Binder mutations against a Corynebacterium aldose epimerase

The target was an aldose epimerase from Corynebacterium.

Target sequence: MTIPEARLRCGDTEAVICASGASIRSLRRAGRPLLREFSGEHPPEAANAVLAPWPNRVDGAAFEFRGRPHRLRVTEPERGHALHGFTLGTVFTLLTDRERARLRAVLGPEEGWPWRIELTVVYEALPEGLRARLSARNLSEVAAPCALGAHPYLDPQGRPLDECTLLFDATHRLPLGPSLIPLGEREPWSEPAIAMRGRGFDDAFVHAPGAHEVLLIHPDGRGVALRSAMPWTQLYTSPQRWLAVEPMTAPPNALNTGCDLGVLGPGEILTAEYSVLEIRNERGYLAA

Starting minibinder: MRYRLISADLDVEARAYPQPVKNAKGEDSTIWYVYYDLRFLPLTYNEDGRLVNGDEEFTLIRID

This is the structural model for those sequences.
Amino acid sequence: MTIPEARLRCGDTEAVICASGASIRSLRRAGRPLLREFSGEHPPEAANAVLAPWPNRVDGAAFEFRGRPHRLRVTEPERGHALHGFTLGTVFTLLTDRERARLRAVLGPEEGWPWRIELTVVYEALPEGLRARLSARNLSEVAAPCALGAHPYLDPQGRPLDECTLLFDATHRLPLGPSLIPLGEREPWSEPAIAMRGRGFDDAFVHAPGAHEVLLIHPDGRGVALRSAMPWTQLYTSPQRWLAVEPMTAPPNALNTGCDLGVLGPGEILTAEYSVLEIRNERGYLAA
Amino acid sequence: MRYRLISADLDVEARAYPQPVKNAKGEDSTIWYVYYDLRFLPLTYNEDGRLVNGDEEFTLIRID
Repeated sequence: MTIPEARLRCGDTEAVICASGASIRSLRRAGRPLLREFSGEHPPEAANAVLAPWPNRVDGAAFEFRGRPHRLRVTEPERGHALHGFTLGTVFTLLTDRERARLRAVLGPEEGWPWRIELTVVYEALPEGLRARLSARNLSEVAAPCALGAHPYLDPQGRPLDECTLLFDATHRLPLGPSLIPLGEREPWSEPAIAMRGRGFDDAFVHAPGAHEVLLIHPDGRGVALRSAMPWTQLYTSPQRWLAVEPMTAPPNALNTGCDLGVLGPGEILTAEYSVLEIRNERGYLAA
Repeated sequence: MRYRLISADLDVEARAYPQPVKNAKGEDSTIWYVYYDLRFLPLTYNEDGRLVNGDEEFTLIRID
């Protein structure tokens, strides 16, 4: 096998890290899952992968940077966009001990992307779950654009999504058009608790500055939290009723809008962090 | 939405999220999803209008 993996342990936490996409194959606490699991060599539907050097879409696979046009390879042919950077086609180098995995790749140069970005991903098993730390360093001798994200699909300890409530304190939604590119101004968001039955998303949101948590909770007390300080979240519901909660440093199409886009001088680093954590019942087991 | 969550043996800062529900009599009511430090506590109103989980009574006070 040419796809490296690492098993991480801390107390009741077990995680399997896949070098393809720097993805999380599985994350469990005491045998109960906190993320959608996958079994193939590569993460299907970007499952639990890191996204760089941009998350989400570049409109028409084209952007301008510092006055120069760039045309990326189209990776979403049905809409004509470049989607989720280069990490999903990348097998990272992987070093590990029992609690920590360090993954590294150099992204680029590629079609339409002349820069070299060194991406380092460190996963650390914790008593409560898993921490992901992302670092992108510009190896080029000129400024490079950069944004980071991840694509975790939350699993509330085996409970079906449609029986759960999403607790989600985003302040605004960024409306997306029919081709999933932002249209117009962000608008206030006022639904902090979302019953997931019958609800679908493929939507971008922004949070208040600082750390925040997105919570997926079943009435029986089983839940999962995604903790992050990244300002943007994409929510996506798959046809199989998995919910992706995608933390991002910049919104969709940031390579064209410049919104929250990192611009790294030579040797400069962009960092981001998120955690996926078990939610425990305060008073023990809640009755179903 | 930050709250002080208080009971006989608890006094902590929490986040709380109200959601409209129908109670057992079909009347409009509220469930409060209370969360602090990776712990989840759903609270509902009993027949006396007190906020409870099981037999334990709680108070929520908005602090932001």

All structures and effects on binding described here were predicted by computer, not measured.

The first trial put glutamate in place of the binder's Arg15, histidine in place of Tyr17 and methionine in place of Phe40. It came out far behind the start in the prediction, with no reliable pose. Arg15 had formed salt bridges with the target's Asp169 and Glu213, so glutamate may have been repelled there. (Throughout, residues numbered above 100 are the target's, and the rest the binder's.)

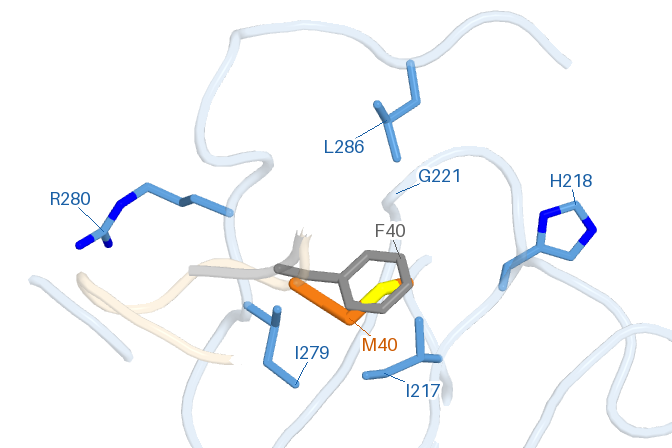
Methionine in place of Phe40, overlaid on the earlier pose near Ile217 and Gly221, with the old side chain gray, the new one orange and target residues blue. Here and below, any dashes link polar atoms that lie close in one sampled model; a bond that most other predictions lack is treated as absent in the text.

Leucine in place of Tyr33, phenylalanine in place of Tyr36 and methionine in place of Phe40 were together predicted to be harmless, but no improvement. Leu33 gained contact with Ile217 and Pro219, while Phe36, lacking a hydroxyl, lost the hydrogen bond to Glu282. Met40 still lay against Ile217 and Gly221, suggesting that another hydrophobic residue could serve there. The starting design was retained.

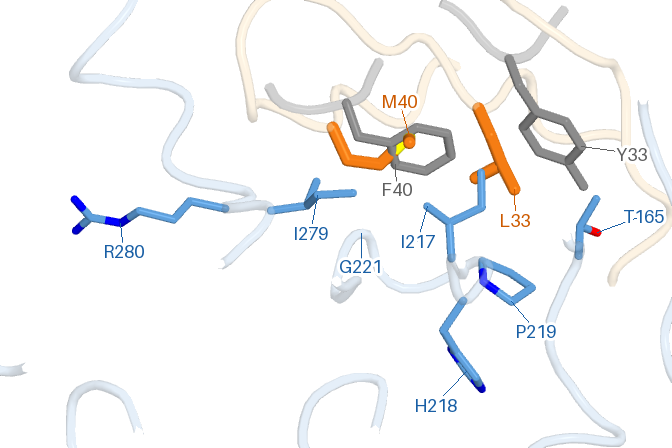
Methionine in place of Phe40 and leucine in place of Tyr33, near Ile217, Pro219 and Gly221.

The third trial introduced phenylalanine in place of both Tyr17 and Tyr35, and alanine in place of Asn53. The calculation had no real preference, and the start was kept. The rings lost their hydrogen bonds to Asp169 and Glu213, respectively, but Phe17 stayed against Leu167 and Pro192, and Phe35 against Leu215 and Ile279. Packing seemed to matter more than the hydroxyls.

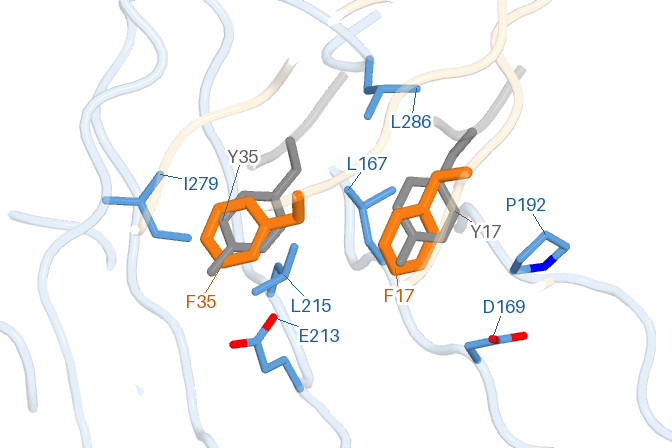
Phenylalanine in place of Tyr17 and Tyr35, beside Leu167, Pro192, Leu215 and Ile279.

Lysine in place of Gln19, phenylalanine in place of Tyr35 and asparagine in place of Arg39 were strongly favored by the calculation, giving a new best design so far. Lys19 rested on Ala193, and Phe35 kept its packing. Asn39 exchanged a salt bridge with Glu282 for a hydrogen bond to that residue's backbone, and removed a positive charge near Arg280. The pose also shifted, bringing Arg15 to the backbone of Ala211, so no single mutation could be credited.

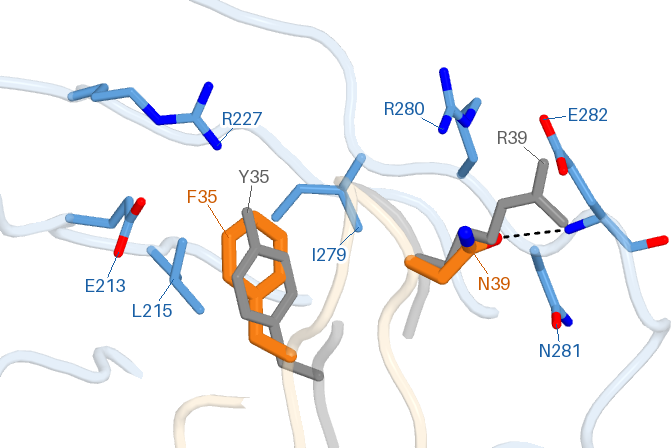
Phenylalanine in place of Tyr35 and asparagine in place of Arg39, near Leu215, Arg280 and Glu282.

Next came tryptophan in place of Tyr17, glutamate in place of Pro18 and aspartate in place of Leu38, a combination predicted to be very harmful. Trp17 kept the old packing and added hydrogen bonds, but Glu18 only grazed Pro192, on which the proline had rested. Asp38 gave up packing against Leu277 and brought its charge close to Glu128, a likely cost despite a new salt bridge with Arg227.

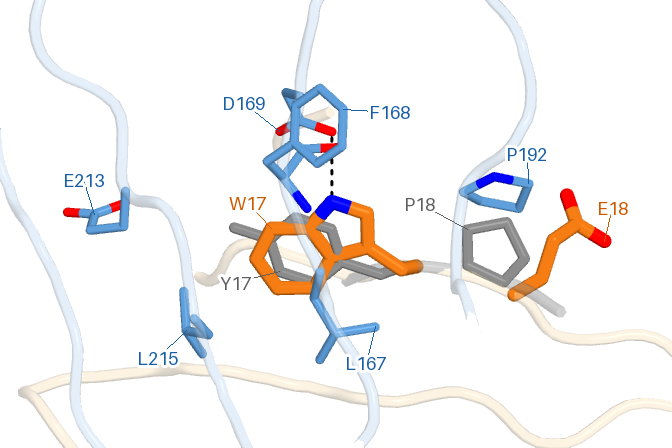
Tryptophan in place of Tyr17 and glutamate in place of Pro18, near Phe168, Asp169 and Pro192.

With phenylalanine in place of Leu10 and asparagine in place of both Phe35 and Tyr36, the binder fell far behind the best design so far in the prediction. Position 10 lost contact with Arg283, and position 36 with Tyr285. Asn35 hydrogen-bonded to Glu213 but no longer reached Ile279, probably a poor exchange on this largely nonpolar patch.

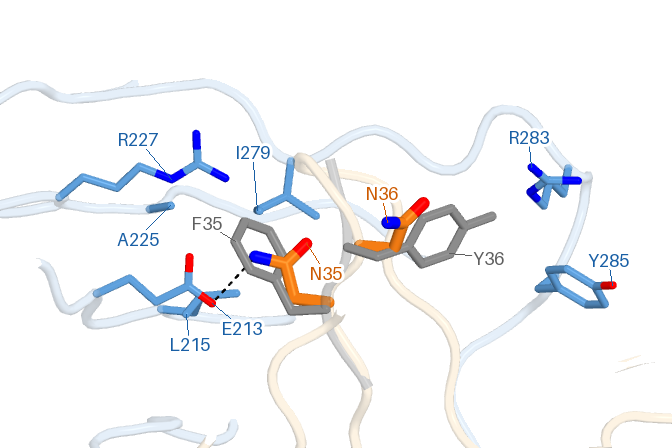
Asparagine in place of Phe35 and Tyr36, near Glu213, Ile279 and Tyr285.

The seventh trial combined phenylalanine in place of Leu10, lysine in place of Leu38 and methionine in place of Asn53. The calculation strongly disfavored it and found no dependable pose. Leu38 had packed against Leu277, and Asn53 had hydrogen-bonded to the backbone of Leu286. Lysine may have been ill suited to a site flanked by Arg227 and Arg280.

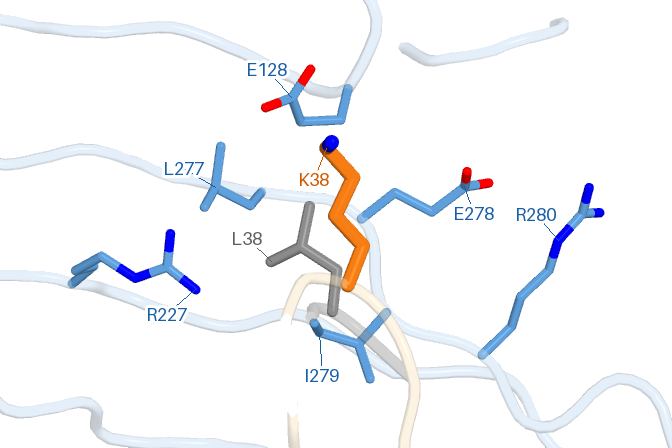
Lysine in place of Leu38, near Glu128, Arg227, Leu277 and Arg280.

Phenylalanine in place of Tyr17, arginine in place of Asn39 and leucine in place of Phe40 came out ahead in the prediction and were carried forward. Phe17 kept the tyrosine's packing, Arg39 restored the salt bridge with Glu282, and Tyr33 reached Ile217. Leu40 stayed on Ile217 but lost Leu167 and the backbone hydrogen bond to Arg280. This mixture of gains and losses did not clearly explain the improvement.

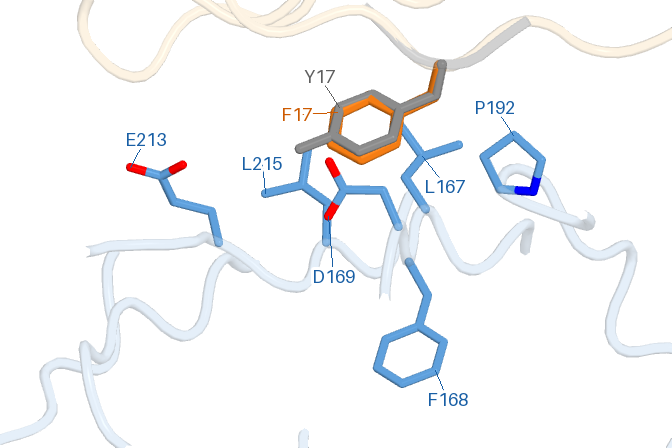
Phenylalanine in place of Tyr17, among Leu167, Phe168, Asp169, Pro192 and Leu215.

Arginine in place of Lys19, tryptophan in place of Tyr36 and asparagine in place of Leu41 were predicted to be very harmful. Lys19 had lain against Ala193 and Leu41 against Tyr285, which Tyr36 scarcely reached. The variant had no trustworthy pose, leaving the cause unclear.

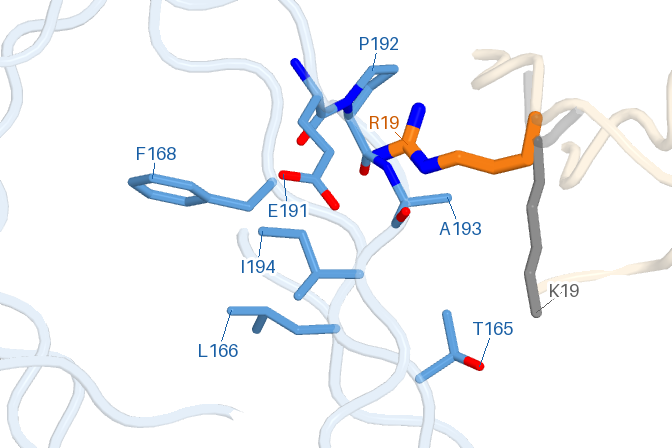
Arginine in place of Lys19, overlaid on the earlier pose near Thr165 and Ala193.

The tenth trial placed phenylalanine in place of Leu40 and aspartate in place of Asn53. Predicted to be helpful, the pair became part of the best design so far. Where leucine had touched only Ile217, the ring also met Gly221, Arg222 and Ile279 through Asn281, while its backbone hydrogen-bonded to Arg280 and Glu282. Asp53 traded contact with Tyr285 for a salt bridge with Arg283. Fuller packing and complementary charge could both have contributed.

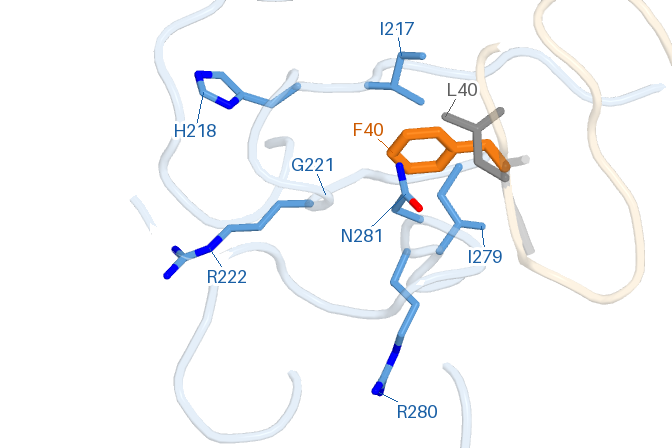
Phenylalanine in place of Leu40, beside Ile217, Gly221, Arg222 and Ile279.

Methionine in place of Phe35, leucine in place of Tyr36 and aspartate in place of Glu56 left the design far behind in the prediction. Met35 kept Leu215 and Ile279 but lost Glu213, and Leu36 could not replace the tyrosine's hydrogen bond to Glu282. Asp56 lost the salt bridge with Arg283, perhaps because it was too short.

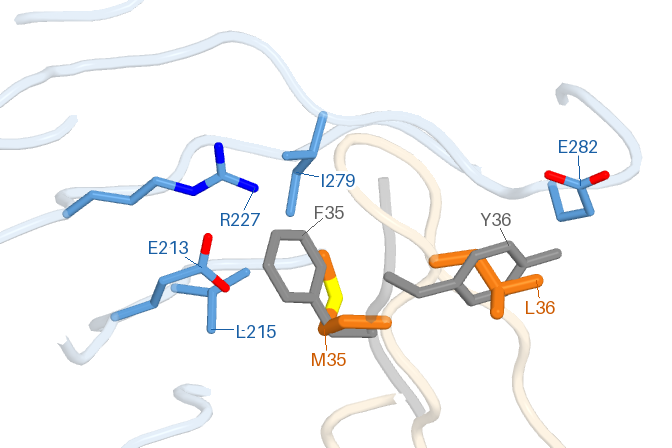
Methionine in place of Phe35 and leucine in place of Tyr36, near Glu213, Leu215 and Glu282.

The twelfth trial used tyrosine in place of Phe17, glutamine in place of Phe40 and serine in place of Glu56, and was heavily disfavored by the calculation. Tyr17 lost touch with Phe168 and Pro192, and Ser56 with Arg283. Gln40 preserved the backbone hydrogen bonds but packed only against Ile217, suggesting that backbone pairing could not offset the combined losses.

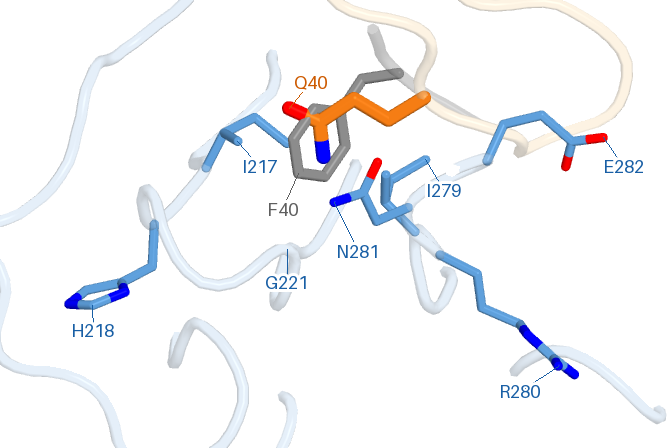
Glutamine in place of Phe40, near Ile217, Arg280 and Glu282.

Aspartate in place of Phe17, glutamate in place of Leu41 and glutamine in place of Asp53 came out far behind, with no credible predicted pose. In the earlier pose, the new acids would have faced like charges, Asp169 at position 17 and Glu282 at position 41. Repulsion was a plausible cause, along with loss of the ring and of the charge pairing Asp53 with Arg283.

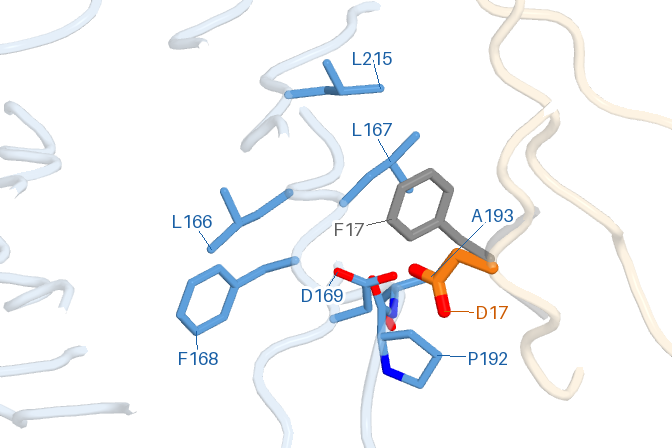
Aspartate in place of Phe17, overlaid on the earlier pose near Leu167, Asp169 and Pro192.

Tyrosine in place of Phe35 and asparagine in place of Asp53, both returns to starting residues, were predicted to be very harmful. Tyr35 regained its hydrogen bond to Glu213, but neutral Asn53 only brushed Arg283. The pose shifted, separating Arg15 from Ala211 and Phe17 from Phe168 and Asp169. The lost salt bridge and this displacement may both have mattered.

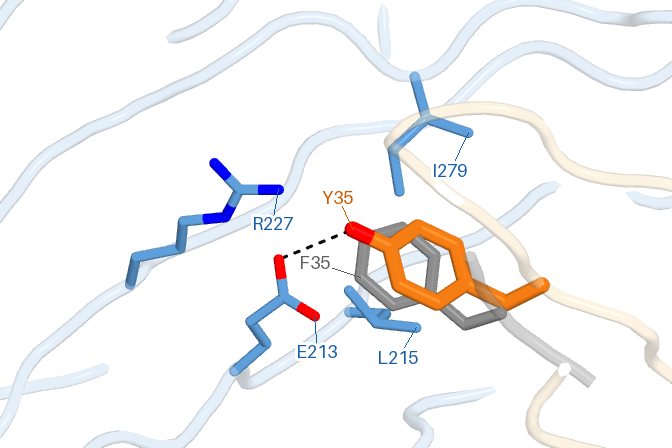
Tyrosine in place of Phe35, beside Glu213, Leu215 and Ile279.

Valine in place of both Tyr33 and Leu38 was strongly disfavored by the calculation, which settled on no reliable pose. Tyr33 had covered Thr165, Leu167, Ala193 and Ile217, and Leu38 had packed against Glu128, Leu277 and Ile279. Valine, though hydrophobic, may have been too short for one or both sites.

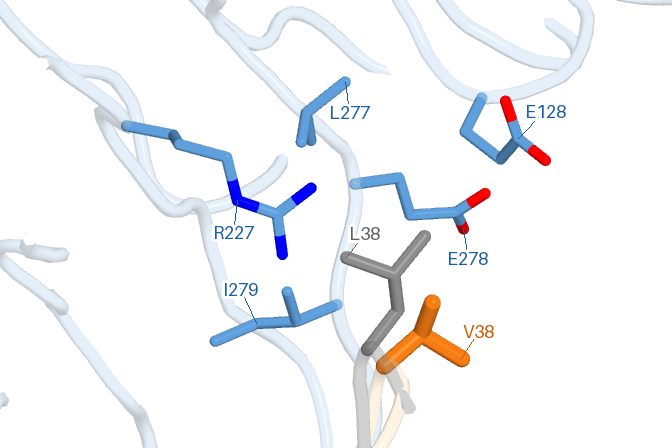
Valine in place of Leu38, overlaid on the earlier pose near Glu128, Leu277 and Ile279.

The best design overall came from the tenth trial and was far ahead of the start in the prediction, with a confidently modelled interface. It carried Phe17, Lys19, Phe35 and Asp53, while positions 39 and 40 had returned to their original residues.

Final sequence: MRYRLISADLDVEARAFPKPVKNAKGEDSTIWYVFYDLRFLPLTYNEDGRLVDGDEEFTLIRID

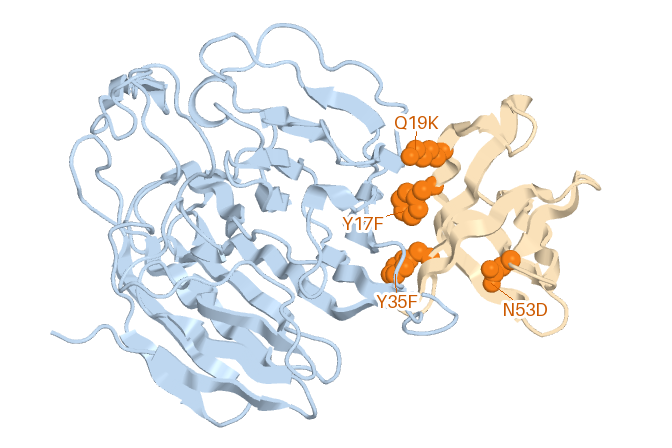
The final complex, with the target pale blue, the binder pale orange and side chains that differ from the start as orange spheres.

For this target, the predictions favor hydrophobic side chains on the binder's strands covering the surface around Leu167, Pro192, Leu215, Ile217 and Ile279. That means phenylalanine at positions 17, 35 and 40, supported by Tyr33, although tyrosine at 17 and methionine or leucine at 40 were tolerated in some settings. They also favor leucine at position 38, whose backbone joins that of Phe40 in hydrogen bonding to the target's Arg280. Around this core they favor complementary charges: Arg15 facing Asp169 and Glu213, and Asp53 and Glu56 facing Arg283.

Because mutations were always combined, individual preferences remain inferences. The predictions argue against acids at positions 15, 17 or 41, a charged or shorter residue at 38, small or polar replacements for the central rings, and shortening Glu56.